Design review of a minibinder against a Thalassospira DUF2750 protein

A tryptophan, the only aromatic residue in the site, marks one end of the surface considered here on the DUF2750 domain-containing protein from Thalassospira. The rest of the site is mostly helical, with a short stretch of strand, and mixes methionines and leucines with charged side chains. The binder is a helical miniprotein of 87 residues. All structures and binding effects described here, however plausible, are computed predictions and have not been measured.

The target sequence is: MANETQGDTRYADFIREVAEWEGVWALYHNGWLLQTTETGQKYCPIFAMRDEAKSFEASIQSDHVPTAITLVELMESLMVQWRAEDIMAGICPTPAKPAIVVSLDQVSSDLMAALKDVMAERLGKQS

The starting binder sequence is: SKEEEEFQKKKLYTKKMVLREIVQNFINKDEVSKEAKKEFRKIKKDAEKAENFEAFKKSIKAFVEVLEKYGLVGLLEEYYKEFSGKN

This is the structural model for those sequences.
Amino acid sequence: MANETQGDTRYADFIREVAEWEGVWALYHNGWLLQTTETGQKYCPIFAMRDEAKSFEASIQSDHVPTAITLVELMESLMVQWRAEDIMAGICPTPAKPAIVVSLDQVSSDLMAALKDVMAERLGKQS
Amino acid sequence: SKEEEEFQKKKLYTKKMVLREIVQNFINKDEVSKEAKKEFRKIKKDAEKAENFEAFKKSIKAFVEVLEKYGLVGLLEEYYKEFSGKN
């Protein structure tokens, strides 16, 4: 979508990396770290790698701790909660770049497609 | 550690989620016979019961064997091509 047309590869890299290890990092301290866009839209920052989450946390000097989440927990539990609370996904903010804020439907669909691709390739090799 | 082992066990559920979606797509296809659909439904149930990756791999193998039995491997390749977005 828009991030691919802007030359920013963070979103595509996130989807690939997260689907490969089947997990995602978020920041936790008495609840998940939430942020807000300039227009008031809430989102939860999520990251492909622990060091990315830690670097971002350090830049805002919070008490949050990088916490690993499985993709089934993300897609079947947290996103249900986020959808009910009008919270979107905030992909891979860095100290220098804002989060790529995307709908939960888009992230969920892209993650499932990547996961299906890996499994279908494995199934083809079983023959 | 126990925490790492628990995370790995939860990754099994991610794989179950994905296989469920793939198998259900075949169950929904008109070109798949009632006999094949019955076998696919059994695979779905057995995959949900898998307690570890070794048992889950048996479900993967069973799915491929049913695809081969009913001549459906070509549909899997088309399915893979659609999800990858590659031409």

In the starting model, binder helix 1 runs from the target's W21 and its strand at A68 to T70, past the acidic E22, E73 and E76, to the target helix bearing K116, M119 and L123. Binder helices 3 and 4 also lie against that helix. Each variant is made from, and compared with, the best design so far, called the incumbent.

The predicted effect of I60Y with E68Y on binding is strongly detrimental. In binder helix 3, I60 rests against target L123 and E68 grazes target S127. With both tyrosines present, the binder cannot be placed reliably, so there are no new contacts to read. Crowding by the large rings is plausible, but neither replacement can be blamed alone.

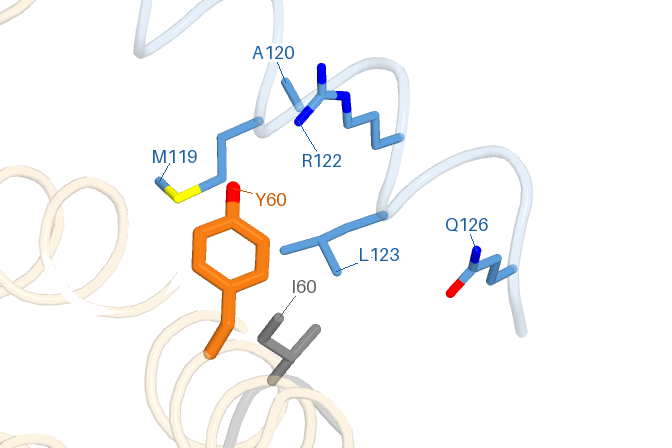
I60Y near target M119, R122, L123 and Q126, with the old side chain in gray, the new one in orange and target residues in blue. Here and below, any dashes link polar atoms that lie close in one sampled model; the text follows the consensus of the predictions, so the two can differ.

The variant pairing K11S with K15R is predicted to bind the target far worse. Both lysines of helix 1 lie against target E22, where K15 forms a salt bridge, and K11 also hydrogen bonds to the backbone of target W21. No dependable complex emerges for the variant. Arginine keeps the charge while serine gives up both charge and reach, which makes K11S the likelier cause, though the pair does not isolate it.

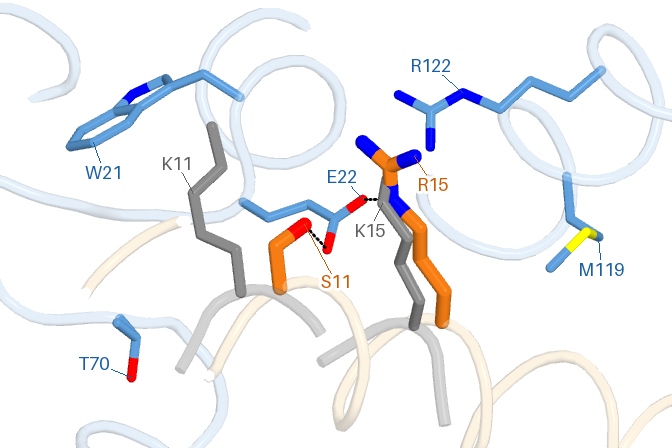
K11S and K15R with target W21, E22, T70, M119 and R122.

With K10Y, the computed affinity of the binder for the target falls sharply. K10, in helix 1, lies along target T70 and E73 and forms a salt bridge with the latter. The tyrosine variant has no well-defined binding mode. A neutral ring cannot replace that charge pairing, which probably contributes to the loss.

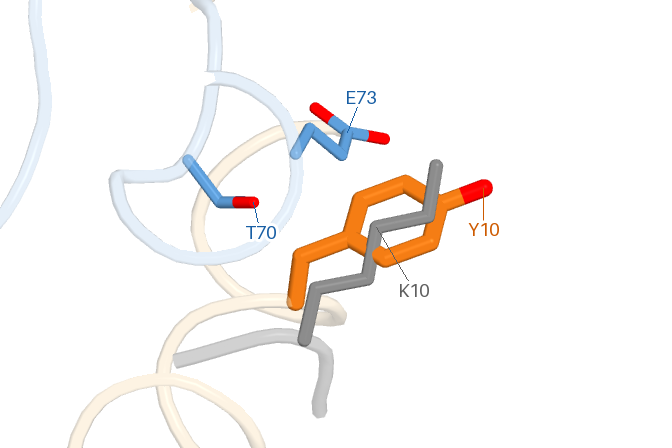
K10Y beside target T70 and E73.

As a variant of the incumbent, F7Y is a much weaker binder in the prediction. F7, early in helix 1, nestles among target W21, A68, I69 and T70. Tyrosine adds only a hydroxyl, yet the placement of the whole binder becomes uncertain, suggesting that this niche has little room for a polar tip on the ring. The starting design remains the incumbent.

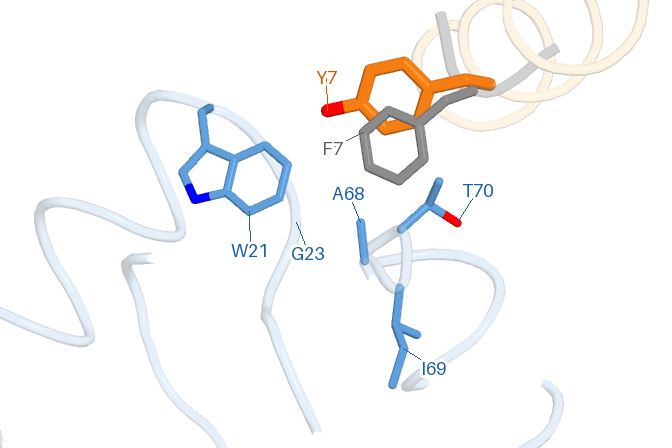
F7Y among target W21, G23, A68, I69 and T70.

Y80A is predicted to be a large improvement, and it becomes the incumbent. The tyrosine in helix 4 presses on target D117, A120 and E121, whereas alanine only brushes D117 and A120. Nearby, binder L76 now reaches target A120 and binder F83 reaches target A113. In helix 1, F7 gains target G23 and T14 loses target L115. The likely explanation is that the ring props helix 4 away from the target, and that removing it lets the neighbors settle. A side chain can touch a good deal of the target and still be in the way.

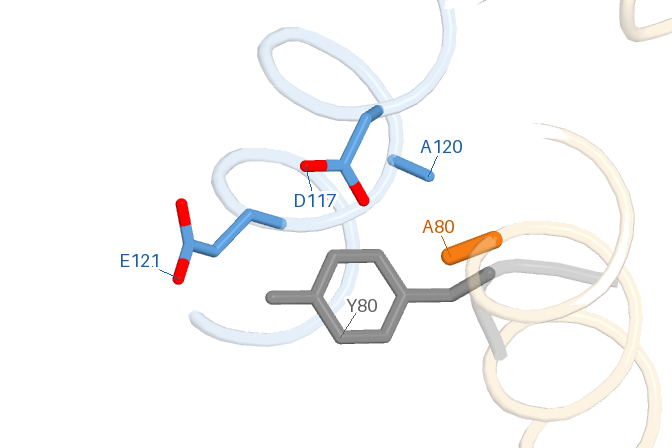
Y80A opposite target D117, A120 and E121.

The modelled binding outcome for A80T, set against the new incumbent, is a wash. Threonine skims target D117 and A120 much as alanine does, and also K116, while binder F56 picks up target M119. The position seems to accept a modest side chain, even a polar one. Alanine is kept.

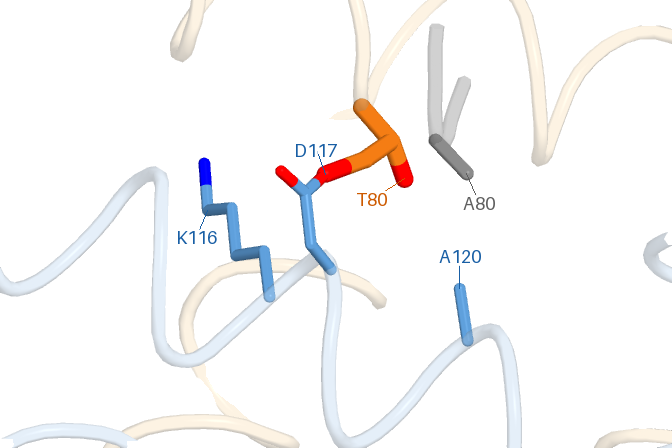
A80T opposite target K116, D117 and A120.

The effect of Y79I on predicted binding is detrimental, so Y79 stays. Neither the tyrosine nor the isoleucine holds a steady contact with the target from this helix 4 position, and the contacts therefore do not explain the loss.

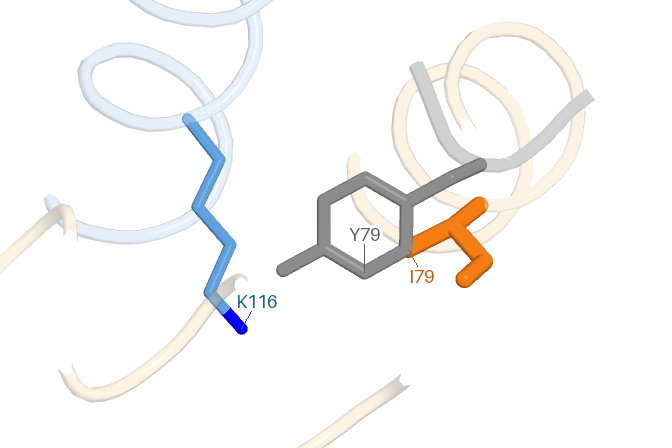
Y79I near target K116.

The variant combining I60E and E68K is expected to bind the target better, and both replacements are carried forward. E60 keeps the contact that isoleucine makes with target L123 and adds a salt bridge to target R122. K68 settles against target S127, which the glutamate only grazes. Elsewhere, binder Y79 gains a hydrogen bond to target K116, and binder F7 loses target G23. Glutamate suits a spot between a leucine and an arginine, since it has a nonpolar stem and a charged tip, but the gain cannot be assigned to either replacement alone.

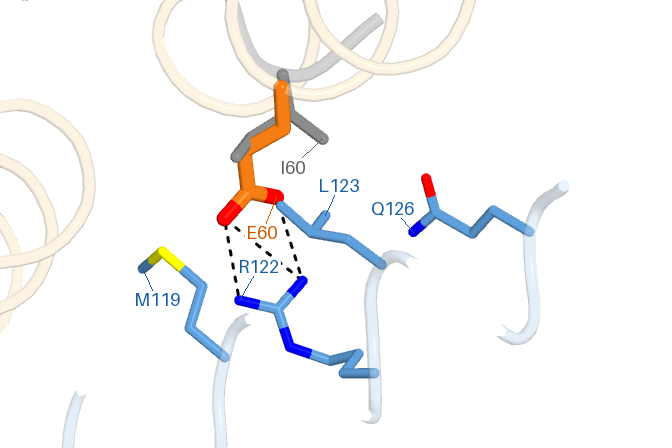
I60E with target M119, R122, L123 and Q126.

With I22M, the predicted affinity stays about where it was. In helix 1, isoleucine contacts target K116 and M119, while methionine contacts K116 and A120. Binder Y79 also loses its hydrogen bond and packing with target K116. This looks like an even trade between hydrophobic side chains, and I22 is retained.

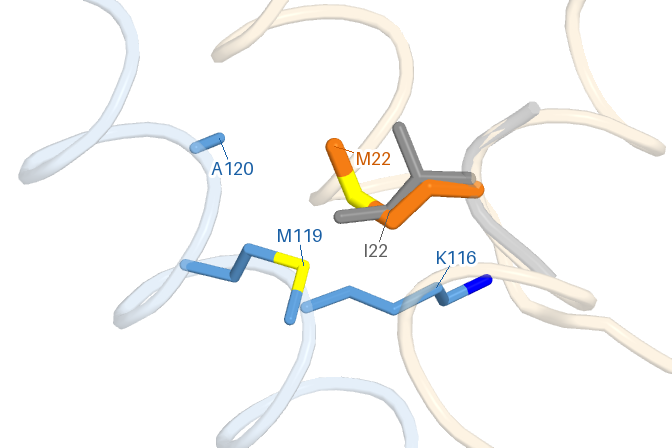
I22M beside target K116, M119 and A120.

As a variant of the incumbent, E82M is modelled as an equally effective binder, and it is not adopted. E82, in helix 4, sits close to the like charge of target D117, and methionine removes that pairing while scarcely touching the aspartate. The repulsion may cost little to begin with, as is common where water screens the charges.

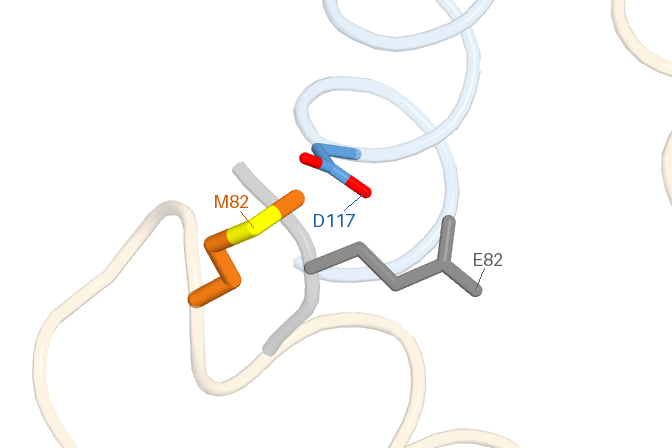
E82M near target D117.

E21S is likely a wash for predicted binding. The glutamate in helix 1 leans on target M112, whereas serine hydrogen bonds to target K116, and binder F7 regains target G23. A new hydrogen bond need not bring a net gain when packing is given up for it. E21 stays.

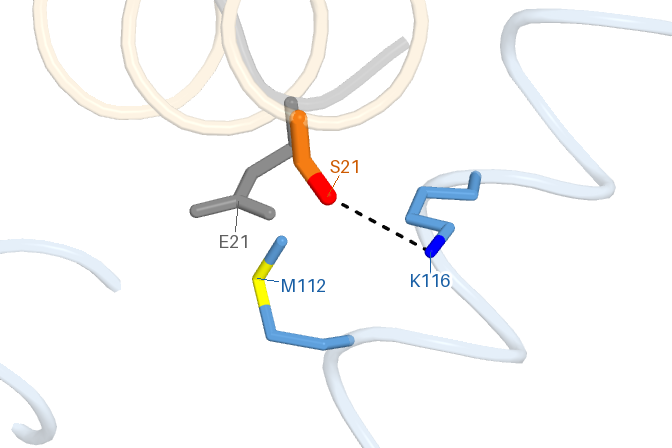
E21S with target M112 and K116.

The computed binding outcome for N25D, compared with the incumbent, is a gain, and the replacement is carried forward. The asparagine in helix 1 has no lasting contact with the target, but aspartate forms a salt bridge with target K116. Binder Y79 gives up its hydrogen bond to that lysine. Because asparagine and aspartate are nearly the same shape, the added negative charge is the probable source of the benefit.

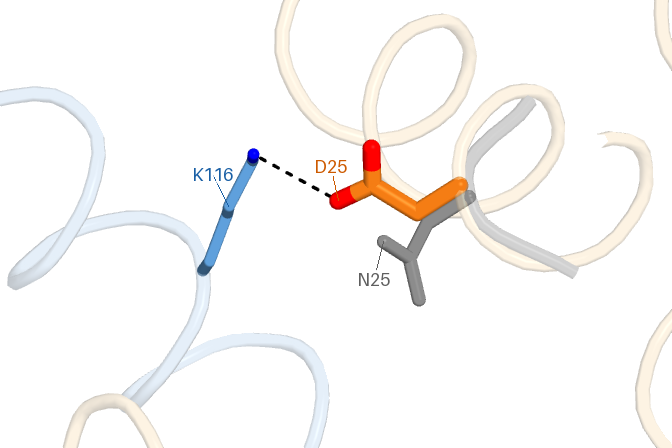
N25D beside target K116.

The modelled effect of F7L on binding is detrimental. Phenylalanine covers target W21 and the strand from A68 to T70, whereas leucine makes only glancing contact with W21 and T70. Binder T14 also loses a hydrogen bond to the backbone of target L71, although binder Y13 gains target V72. Hydrophobicity alone appears insufficient here without the breadth of the ring. F7 is kept.

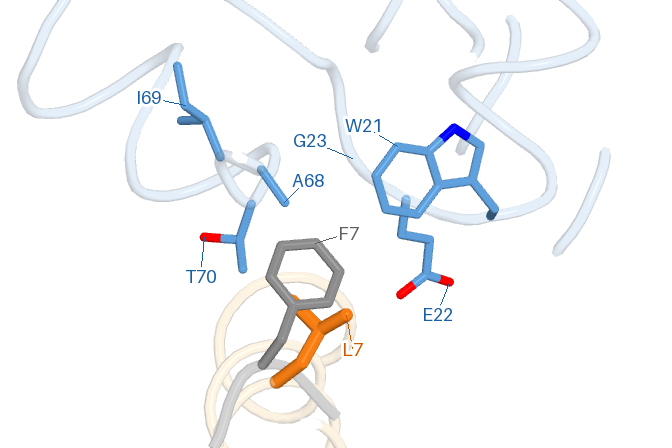
F7L among target W21, A68, I69 and T70.

The variant carrying F7Y and R20K binds the target worse in the prediction, and neither replacement is kept. Y7 holds on to target T70 but loses W21, A68 and I69. Further along helix 1, K20 does not maintain the salt bridge that R20 makes with target E76. Binder T14 loses target E22 and its hydrogen bonds to the backbone of L71 and V72, while binder K10 and Y13 gain contacts around target V72, as though the helix has shifted. The earlier result for F7Y alone points toward the tyrosine, but the shorter reach of lysine may also contribute.

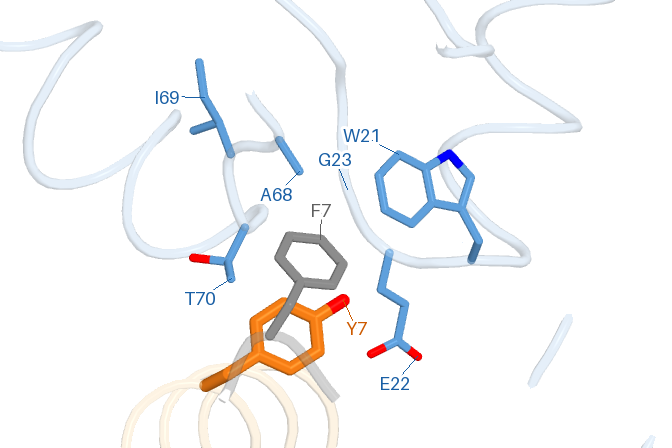
F7Y with target W21, E22 and the strand from A68 to T70.

With F83V, the expected affinity is essentially unchanged. Valine in helix 4 keeps the contacts with target K116 and D117 but loses A113, and binder S84 comes against D117. Unlike the ring at position 7, this one seems dispensable, though the incumbent retains it.

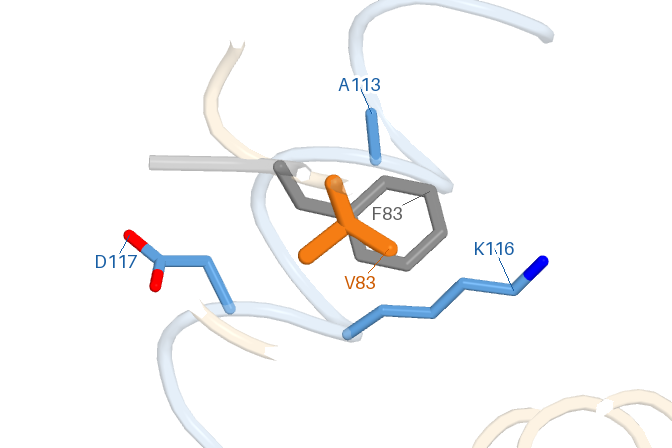
F83V opposite target A113, K116 and D117.

As a variant of the incumbent, F63L is predicted to bind about as well, and it is set aside. Phenylalanine in helix 3 sits against target L123, which leucine hardly reaches. The hydrogen bond from binder T14 to target L71 also drops out, as do the contacts of binder A80 with target A120 and binder F83 with target K116. These losses make little apparent difference, so a thinner set of contacts is not enough to forecast a setback.

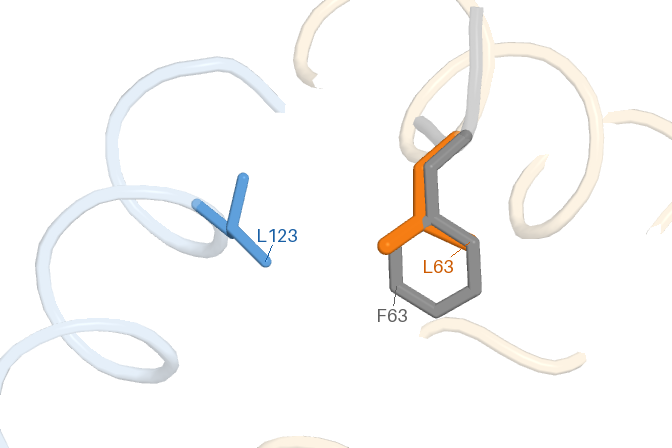
F63L beside target L123.

L19M is likely a wash, going by the computed binding. Leucine and methionine both rest on target M119 from helix 1, and the only other change is that binder Y79 leaves target K116. Either medium-sized hydrophobic side chain seems to serve, and L19 stays.

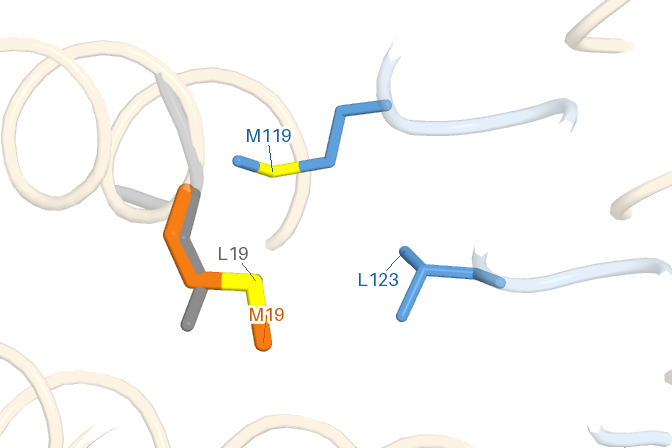
L19M with target M119 and L123.

The predicted binding outcome for E60S with K68G, relative to the incumbent, is a wash, so E60 and K68 remain. Serine gives up the salt bridge to target R122 and only skims L123 and Q126. Glycine has no stable contact, and binder V73 also loses target S127. This casts doubt on the salt bridge as the reason for the earlier gain at these positions. That gain may owe as much to removing I60 or E68, provided that bulky rings do not take their place, but the paired replacements cannot settle the matter.

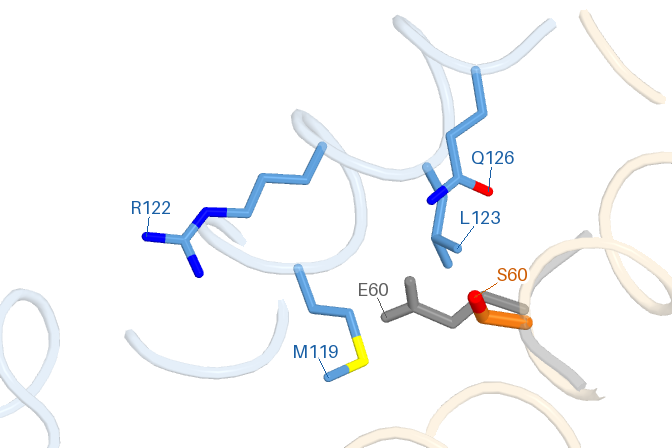
E60S with target M119, R122, L123 and Q126.

The best design overall carries N25D, I60E, E68K and Y80A. It is predicted to bind far better than the start, and its interface is modelled with confidence.

Its sequence is: SKEEEEFQKKKLYTKKMVLREIVQDFINKDEVSKEAKKEFRKIKKDAEKAENFEAFKKSEKAFVEVLKKYGLVGLLEEYAKEFSGKN

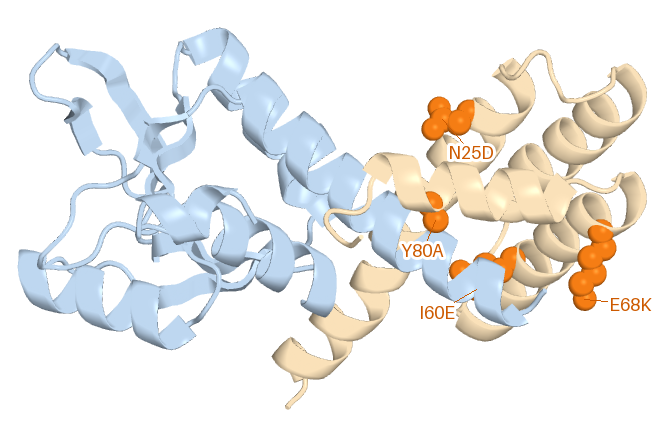
The whole final complex, with the target in pale blue, the binder in pale orange and the side chains that differ from the start as orange spheres.

For this target, the predictions favor a binder whose first helix sets a phenylalanine at position 7 against target W21 and the neighboring strand. They favor keeping the long basic side chains that follow, with binder K10 facing target E73, binder K11 and K15 at target E22, and binder R20 facing target E76, although only K10 is tested alone. An aspartate at binder position 25 supplies a partner for target K116. Binder T14, M17 and V18 sit in the middle of the modelled interface but are never varied, while positions 19 and 22 accept methionine in place of their branched hydrophobic side chains.

On the other binder helices, the predictions favor a small residue such as alanine or threonine at position 80, opposite target A120, and tyrosine over isoleucine at 79. Positions 60 and 68 do about equally well with glutamate and lysine or with serine and glycine, and 63 and 83 tolerate smaller hydrophobic residues. The choices to avoid are leucine or tyrosine at 7, loss of the lysines early in helix 1, tyrosines together at 60 and 68, and a bulky ring at 80.